Client: Which surface of the target, a putative DNA-binding protein from Nocardia farcinica, does my binder cover? Here are the sequences.

Target: MAWRRKNPERDLNWAVSQEVIKARDSAGLTQREVWEALGLTDKTRNSYLRLEYSETLWSVEKLDAVARVLHTTASTLLAAAEVRVRNETGTDDPPNDQWIAALTGQ

Starting binder: PSPEEIALMKDVHRLSILERINRELSPIAAATGSRLWRRYLRLIRRTIRILEPRIARARARRA

Predicted complex (target, then binder):
């Protein structure tokens, strides 16, 4: 079985996924329409779906590509996600090193 | 394209996205005082500083 995040915390990666779902609903798009616009197929759709479910980590490239399909920007999604994390956790905890490496490609 | 060309293209693409995020979120971080965003922007800027010379060296090798 491919590696997935077990019990995902309500962290920034989760919040980005929630903002992507919200933006997809606002755009009136299905999950299929999104992964097809990304150039994925039924065989490769999990590359998108695992991101939407916060089972894998976003990178800036993946977020930029999805944001374009959803008629928004990576910056808008990240800003909204940060607000969501603050509202859900009430904390300003340091970022997860693994997530930062994934997001920036380090 | 060669593996070297693919790697250069990926670095250039990532740099452009990081520069856009830095430009767009810096005013928000400054206005809100969010420690989370100040930390993230610091890390984004560090990554930009790593990518710029790496891209420059790759382009020089190809010239």
């Amino acid at each position: 079985m491919a590696w997935r995040r077990k019990n995902p915390e309500r962290d920034l990666n989760w919040a980005v996924s929630q903002e992507v779902i919200k933006a997809r609903d606002s755009a009136g798009l299905t999950q299929r329409e999104v992964w097809e616009a990304l150039g994925l197929t039924d065989k490769t759709r999990n590359s998108y779906l695992r991101l939407e479910y916060s089972e894998t980590l976003w990178s800036v490239e993946k977020l930029d590509a999805v944001a374009r399909v959803l008629h928004t920007t990576a910056s808008t999604l990240l800003a909204a996600a940060e607000v969501r994390v603050r509202n859900e956790t009430g904390t300003d905890d340091p970022p997860n090193d693994q997530w930062i490496a994934a997001l920036t490609g380090q | 394209p060669s593996p070297e060309e693919i790697a250069l293209m990926k670095d250039v693409h990532r740099l452009s996205i990081l520069e856009r995020i830095n430009r767009e979120l810096s005013p928000i971080a400054a206005a809100t005082g969010s420690r989370l965003w100040r930390r993230y922007l610091r890390l984004i800027r560090r990554t930009i500083r790593i990518l710029e010379p790496r891209i420059a060296r790759a382009r020089a090798r190809r010239a």

Consultant: It covers a helical face where the target's nonpolar V60 and L78 lie among E61, D64, S75 and E82, and it extends over the C-terminal stretch from D92 onward. Your 63-residue minibinder meets this surface with two helices. All structures and binding changes here are computed, not measured. Each mutant is compared with the baseline, meaning the best design so far.

Client: Does the I17R mutant bind less well than the baseline?

Consultant: Yes, it is predicted to bind far less well. I17, in the binder's first helix, packs against the target's V60, E61 and D64. With arginine, no reliable binding arrangement emerges. The nearby acids might seem to invite a positive charge, but the site probably needs compact nonpolar packing.

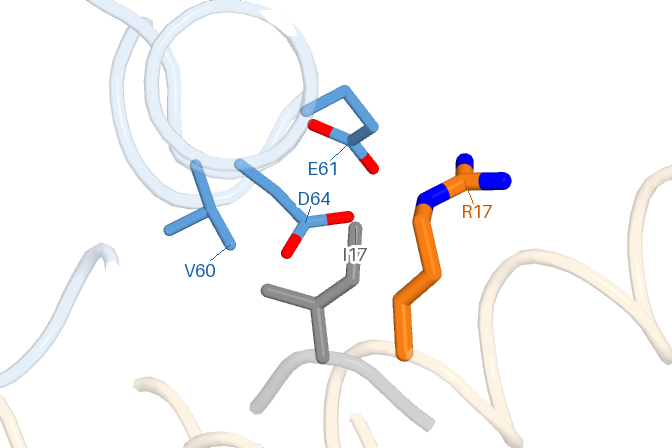
I17R near the target's V60, E61 and D64, with the old side chain gray, the new one orange and target residues blue. Dashes in these pictures mark polar contacts in a single prediction; a bond that most other predictions lack is treated as absent in the text.

Client: Is T47H worth synthesizing if my goal is tighter binding?

Consultant: No, it is predicted to bind worse. T47, in the second helix, rests against the target's T104 and Q106. Histidine keeps only T104, so its larger ring may fit this end of the target less comfortably.

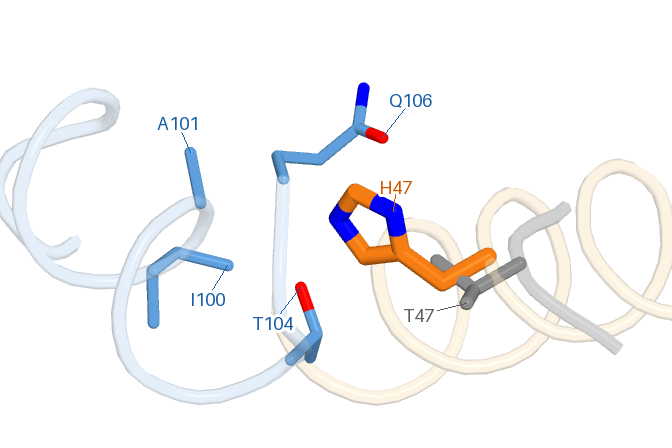
T47H with the target's I100, T104 and Q106.

Client: Does I50E give better affinity than the baseline has?

Consultant: No, predicted affinity is about equal, so I50 stays. This second-helix residue only grazes the target's Q106, whereas glutamate hydrogen-bonds to it. A bond at the edge of an interface may gain little, since water can satisfy the same groups.

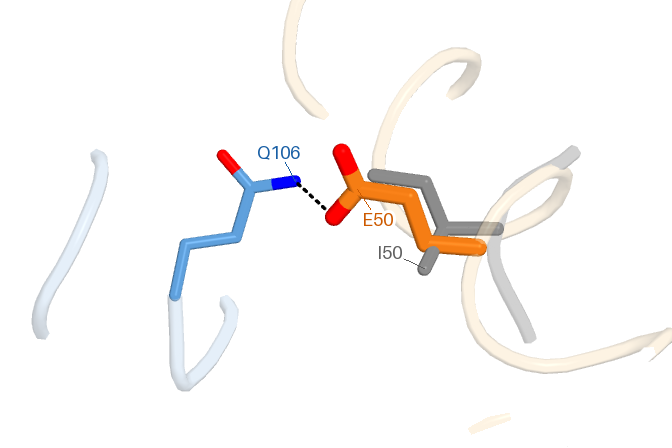
I50E beside the target's Q106.

Client: How does R14K affect affinity?

Consultant: It has no discernible predicted effect, and R14 stays. This first-helix arginine forms a salt bridge with the target's E61, packs against E61, T104 and G105, and hydrogen-bonds to the G105 backbone. Lysine retains the packing and salt bridge at E61 and bonds to the T104 backbone instead, while the binder's H13 loses touch with E61. Keeping the charge pair may be what matters.

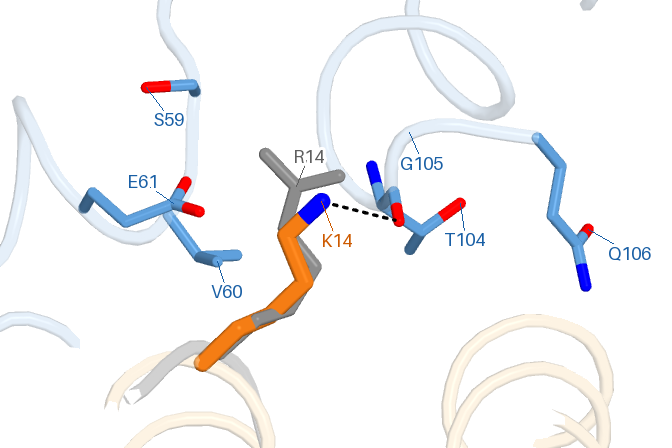
R14K with the target's E61, T104 and G105.

Client: Is it correct to say that L25Y outperforms the baseline?

Consultant: No, it is predicted to underperform badly. L25, in the first helix, sits against the target's S75 and L78, and the tyrosine mutant has no dependable modelled pose. A rigid ring with a polar tip probably cannot fit the space leucine occupies.

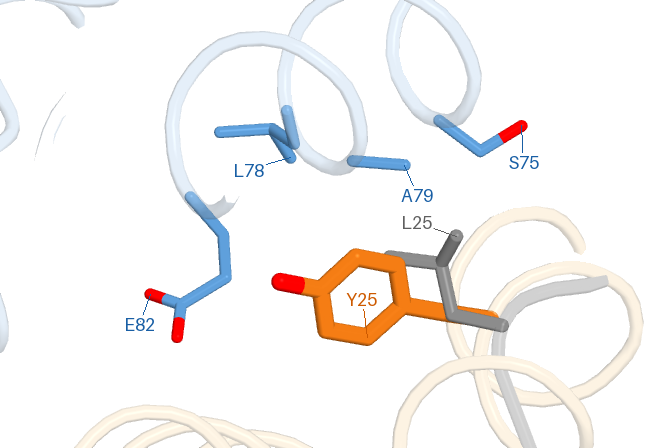
L25Y near the target's S75 and L78.

Client: Would you classify L43V as enhancing, neutral or detrimental?

Consultant: Enhancing, by prediction, and it becomes the baseline. Leucine and valine at this second-helix position both pack against the target's I100, so the contacts don't explain the gain. The shorter side chain may simply let the helix settle more easily.

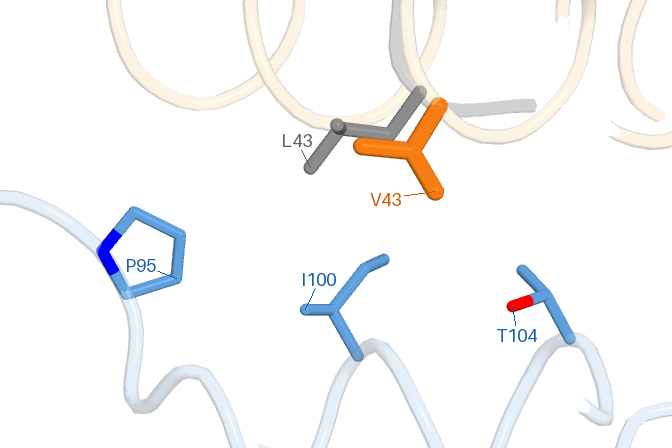
L43V with the target's P95, I100 and T104.

Client: Does R14Y bind less well than this baseline?

Consultant: Yes, far less well in the predictions. In the L43V design, the binder's R14 packs against the target's E61 and T104 and keeps its salt bridge to E61. Tyrosine cannot supply that charge, and the complex has no convincing pose.

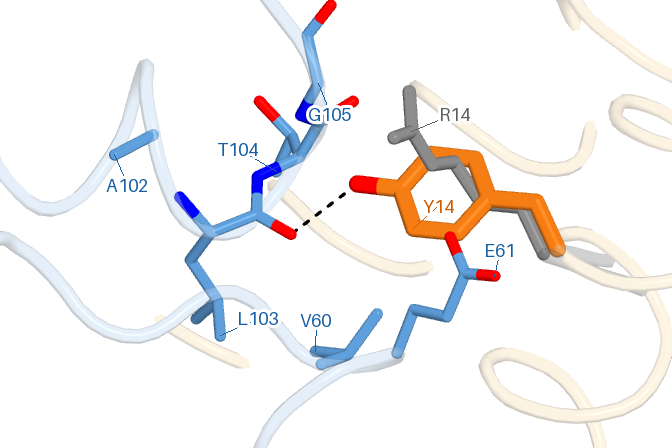
R14Y near the target's V60, E61 and T104.

Client: Is R14W worth making for tighter binding?

Consultant: No, its predicted binding is much worse. Tryptophan also removes the charge that pairs with the target's E61, and again no trustworthy pose results. Since lysine is tolerated, the trouble could be lost charge, aromatic bulk or both.

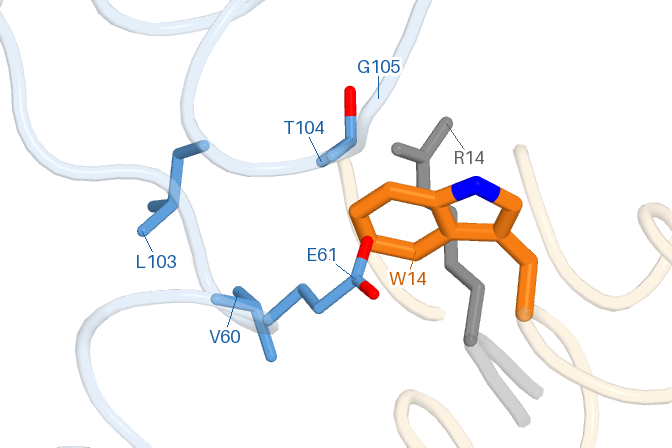
R14W near the target's V60, E61 and T104.

Client: Does I21V improve on the baseline's affinity?

Consultant: No, predicted affinity is far poorer. I21, in the first helix, packs against the target's V60 and L78. Valine, one carbon shorter, loses V60 and only brushes S75 and L78. The binder's W37 picks up the target's A79, but that apparently cannot replace a side chain spanning the nonpolar patch.

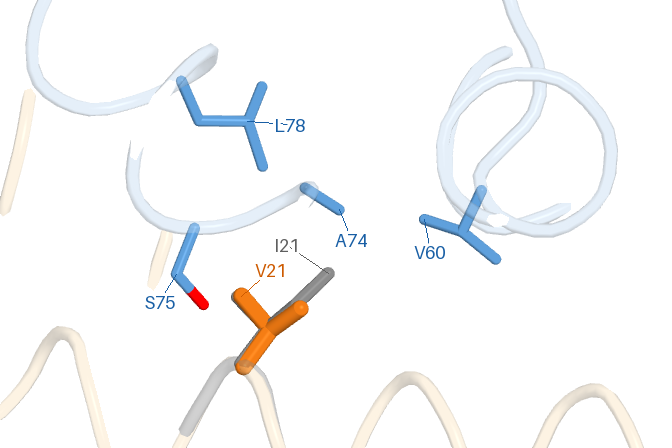
I21V with the target's V60, S75 and L78.

Client: What does R20S do to affinity?

Consultant: Predicted affinity decreases. R20, in the first helix, forms a salt bridge with the target's D64 but also lies near its positive R68. Serine removes both interactions and makes only glancing contact with the target's S75. The attraction seems to be worth more than the repulsion costs.

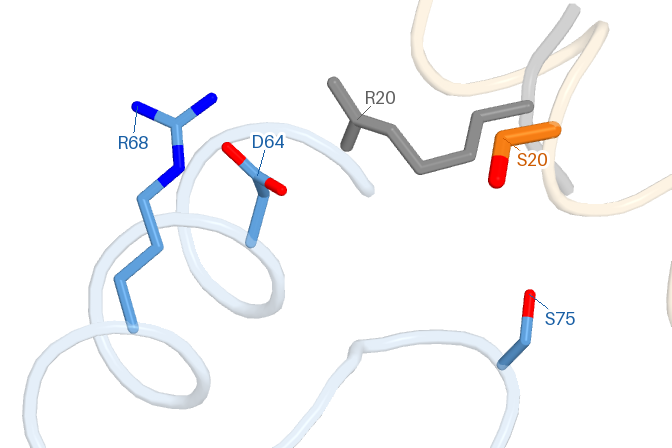
R20S with the target's D64, R68 and S75.

Client: Would I be right that W37L outperforms the baseline?

Consultant: Yes, it is predicted to, and the baseline becomes W37L/L43V. W37, in the second helix, packs against the target's L78 and E82, while leucine keeps only E82. Elsewhere, the binder's I21 gains the target's A74 and its L36 gains V85, though its T47 loses Q106. Removing the large ring may let neighboring side chains seat better.

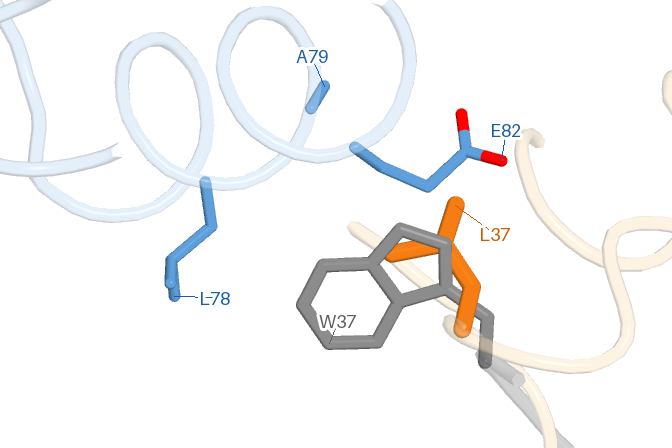
W37L with the target's L78, A79 and E82.

Client: Is Y40F enhancing, neutral or detrimental?

Consultant: It is predicted to be neutral, so Y40 stays. In this baseline, the second-helix tyrosine lies against the target's W99. Phenylalanine keeps that contact and adds the target's L78 and L103. The hydroxyl appears dispensable, but the extra packing brings no computed advantage.

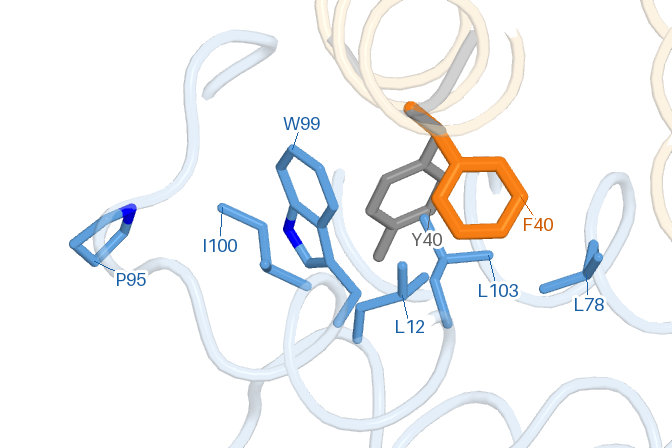
Y40F with the target's L78, W99 and L103.

Client: Does T32Y bind less well than the baseline?

Consultant: No, it is expected to bind just as well, and T32 is retained. This threonine, at the end of the first helix, scarcely reaches the target's R86, whereas tyrosine rests on the target's V83. The position is probably peripheral enough to accept a ring without benefiting from it.

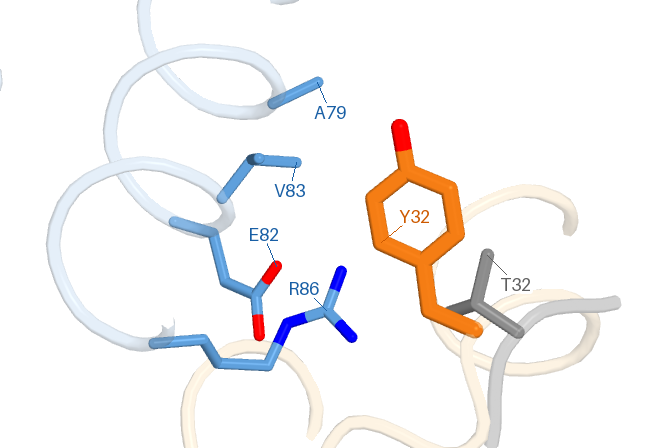
T32Y with the target's V83 and R86.

Client: Is R14L worth synthesizing?

Consultant: No, it is predicted to bind worse. Leucine still packs against the target's E61 but loses arginine's salt bridge, while the binder's T47 regains the target's Q106. The decline is milder than those of the aromatic mutants against their own baseline. Together with lysine, this suggests that charge helps here and that rings carry an additional cost.

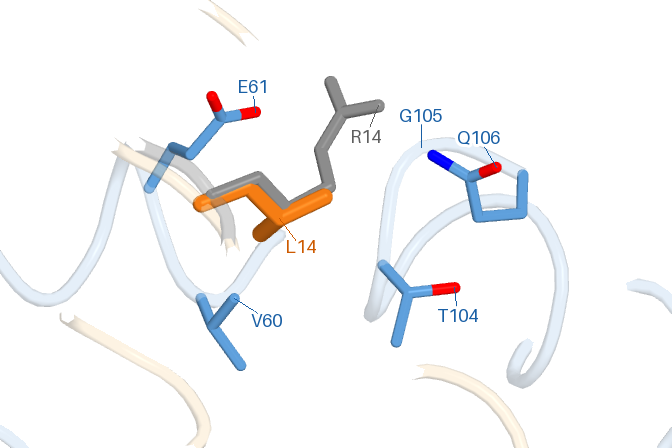
R14L with the target's V60, E61 and T104.

Client: Does L18F give better affinity than the baseline?

Consultant: No, much poorer predicted affinity. L18, in the first helix, packs against the target's V60, and phenylalanine reaches T104 as well. At the other end of the interface, the binder's L36 trades the target's V85 for L12. That distant change suggests the ring nudges the binder out of its preferred position.

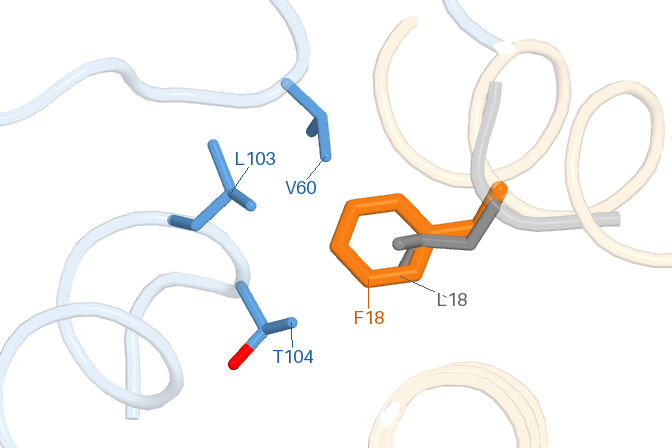
L18F with the target's V60, L103 and T104.

Client: How do you evaluate the effect of E24K on affinity?

Consultant: Predicted affinity falls sharply. E24, in the first helix, packs against the target's S75 and hydrogen-bonds to it. Lysine keeps the packing but loses the bond, even as the binder's L36 gains contact with the target's L12 and a backbone hydrogen bond to D92. Lysine's side chain cannot accept a hydrogen bond as glutamate's can, which may explain the loss, although the charge reversal could also contribute.

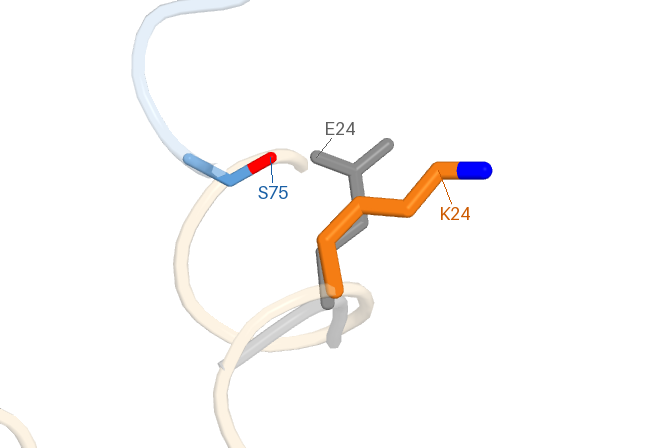
E24K beside the target's S75.

Client: Is it correct that I17V outperforms the baseline?

Consultant: No, it is predicted to fall far short. Valine keeps isoleucine's contacts with the target's V60 and D64 but loses E61. The binder's Y40 also leaves the target's W99, while its T47 gains packing and a hydrogen bond with Q106. Since arginine also fares badly here, the site seems to need both isoleucine's reach and its nonpolar character.

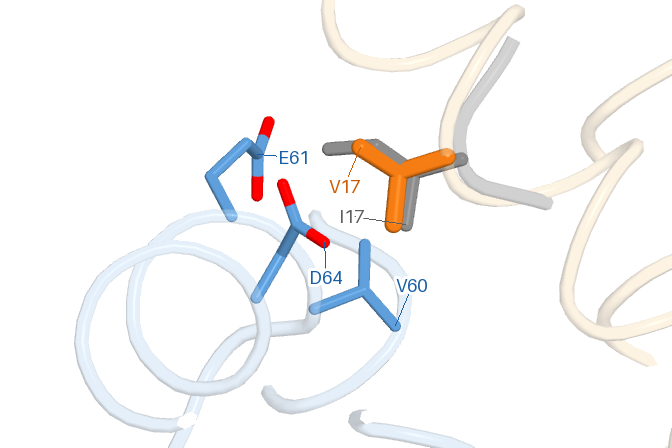
I17V with the target's V60, E61 and D64.

Client: Which design comes out best overall?

Consultant: W37L/L43V. It has a confidently modelled interface and is predicted to bind far better than the starting design.

Final binder: PSPEEIALMKDVHRLSILERINRELSPIAAATGSRLLRRYLRVIRRTIRILEPRIARARARRA

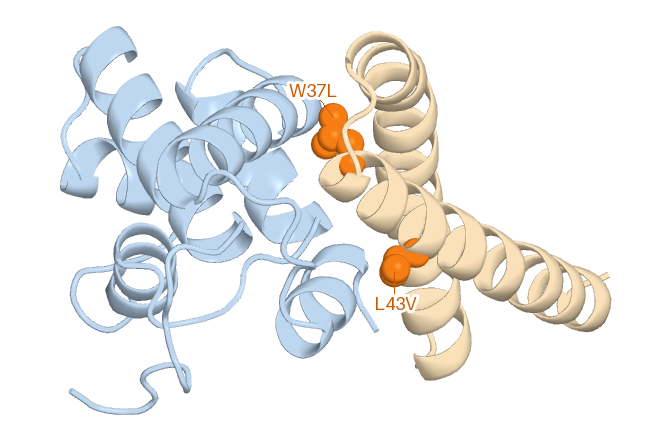
The final complex, with the target pale blue, the binder pale orange and the side chains changed by W37L/L43V as orange spheres.

Client: What does this target want from a binder?

Consultant: The predictions favor closely fitted aliphatic side chains on the first helix, covering the target's V60 and L78. That means isoleucine at binder positions 17 and 21 and leucine at 18 and 25. Avoid shortening either isoleucine, putting arginine at 17 or placing rings at 18 or 25.

Around that patch, they favor a positive residue at binder position 14 for the target's E61, arginine at 20 for D64, and glutamate at 24 to hydrogen-bond with S75. Avoid aromatics or leucine at 14, serine at 20 and lysine at 24.

On the second helix, the predictions prefer smaller nonpolar residues at two positions: leucine at 37 against the target's E82 and valine at 43 against I100. Tyrosine or phenylalanine serves at 40 against the target's W99, and threonine is preferred to histidine at 47. Extra contacts from binder positions 32 and 50 bring no predicted gain, so fit in the main patch and its polar pairings deserve priority.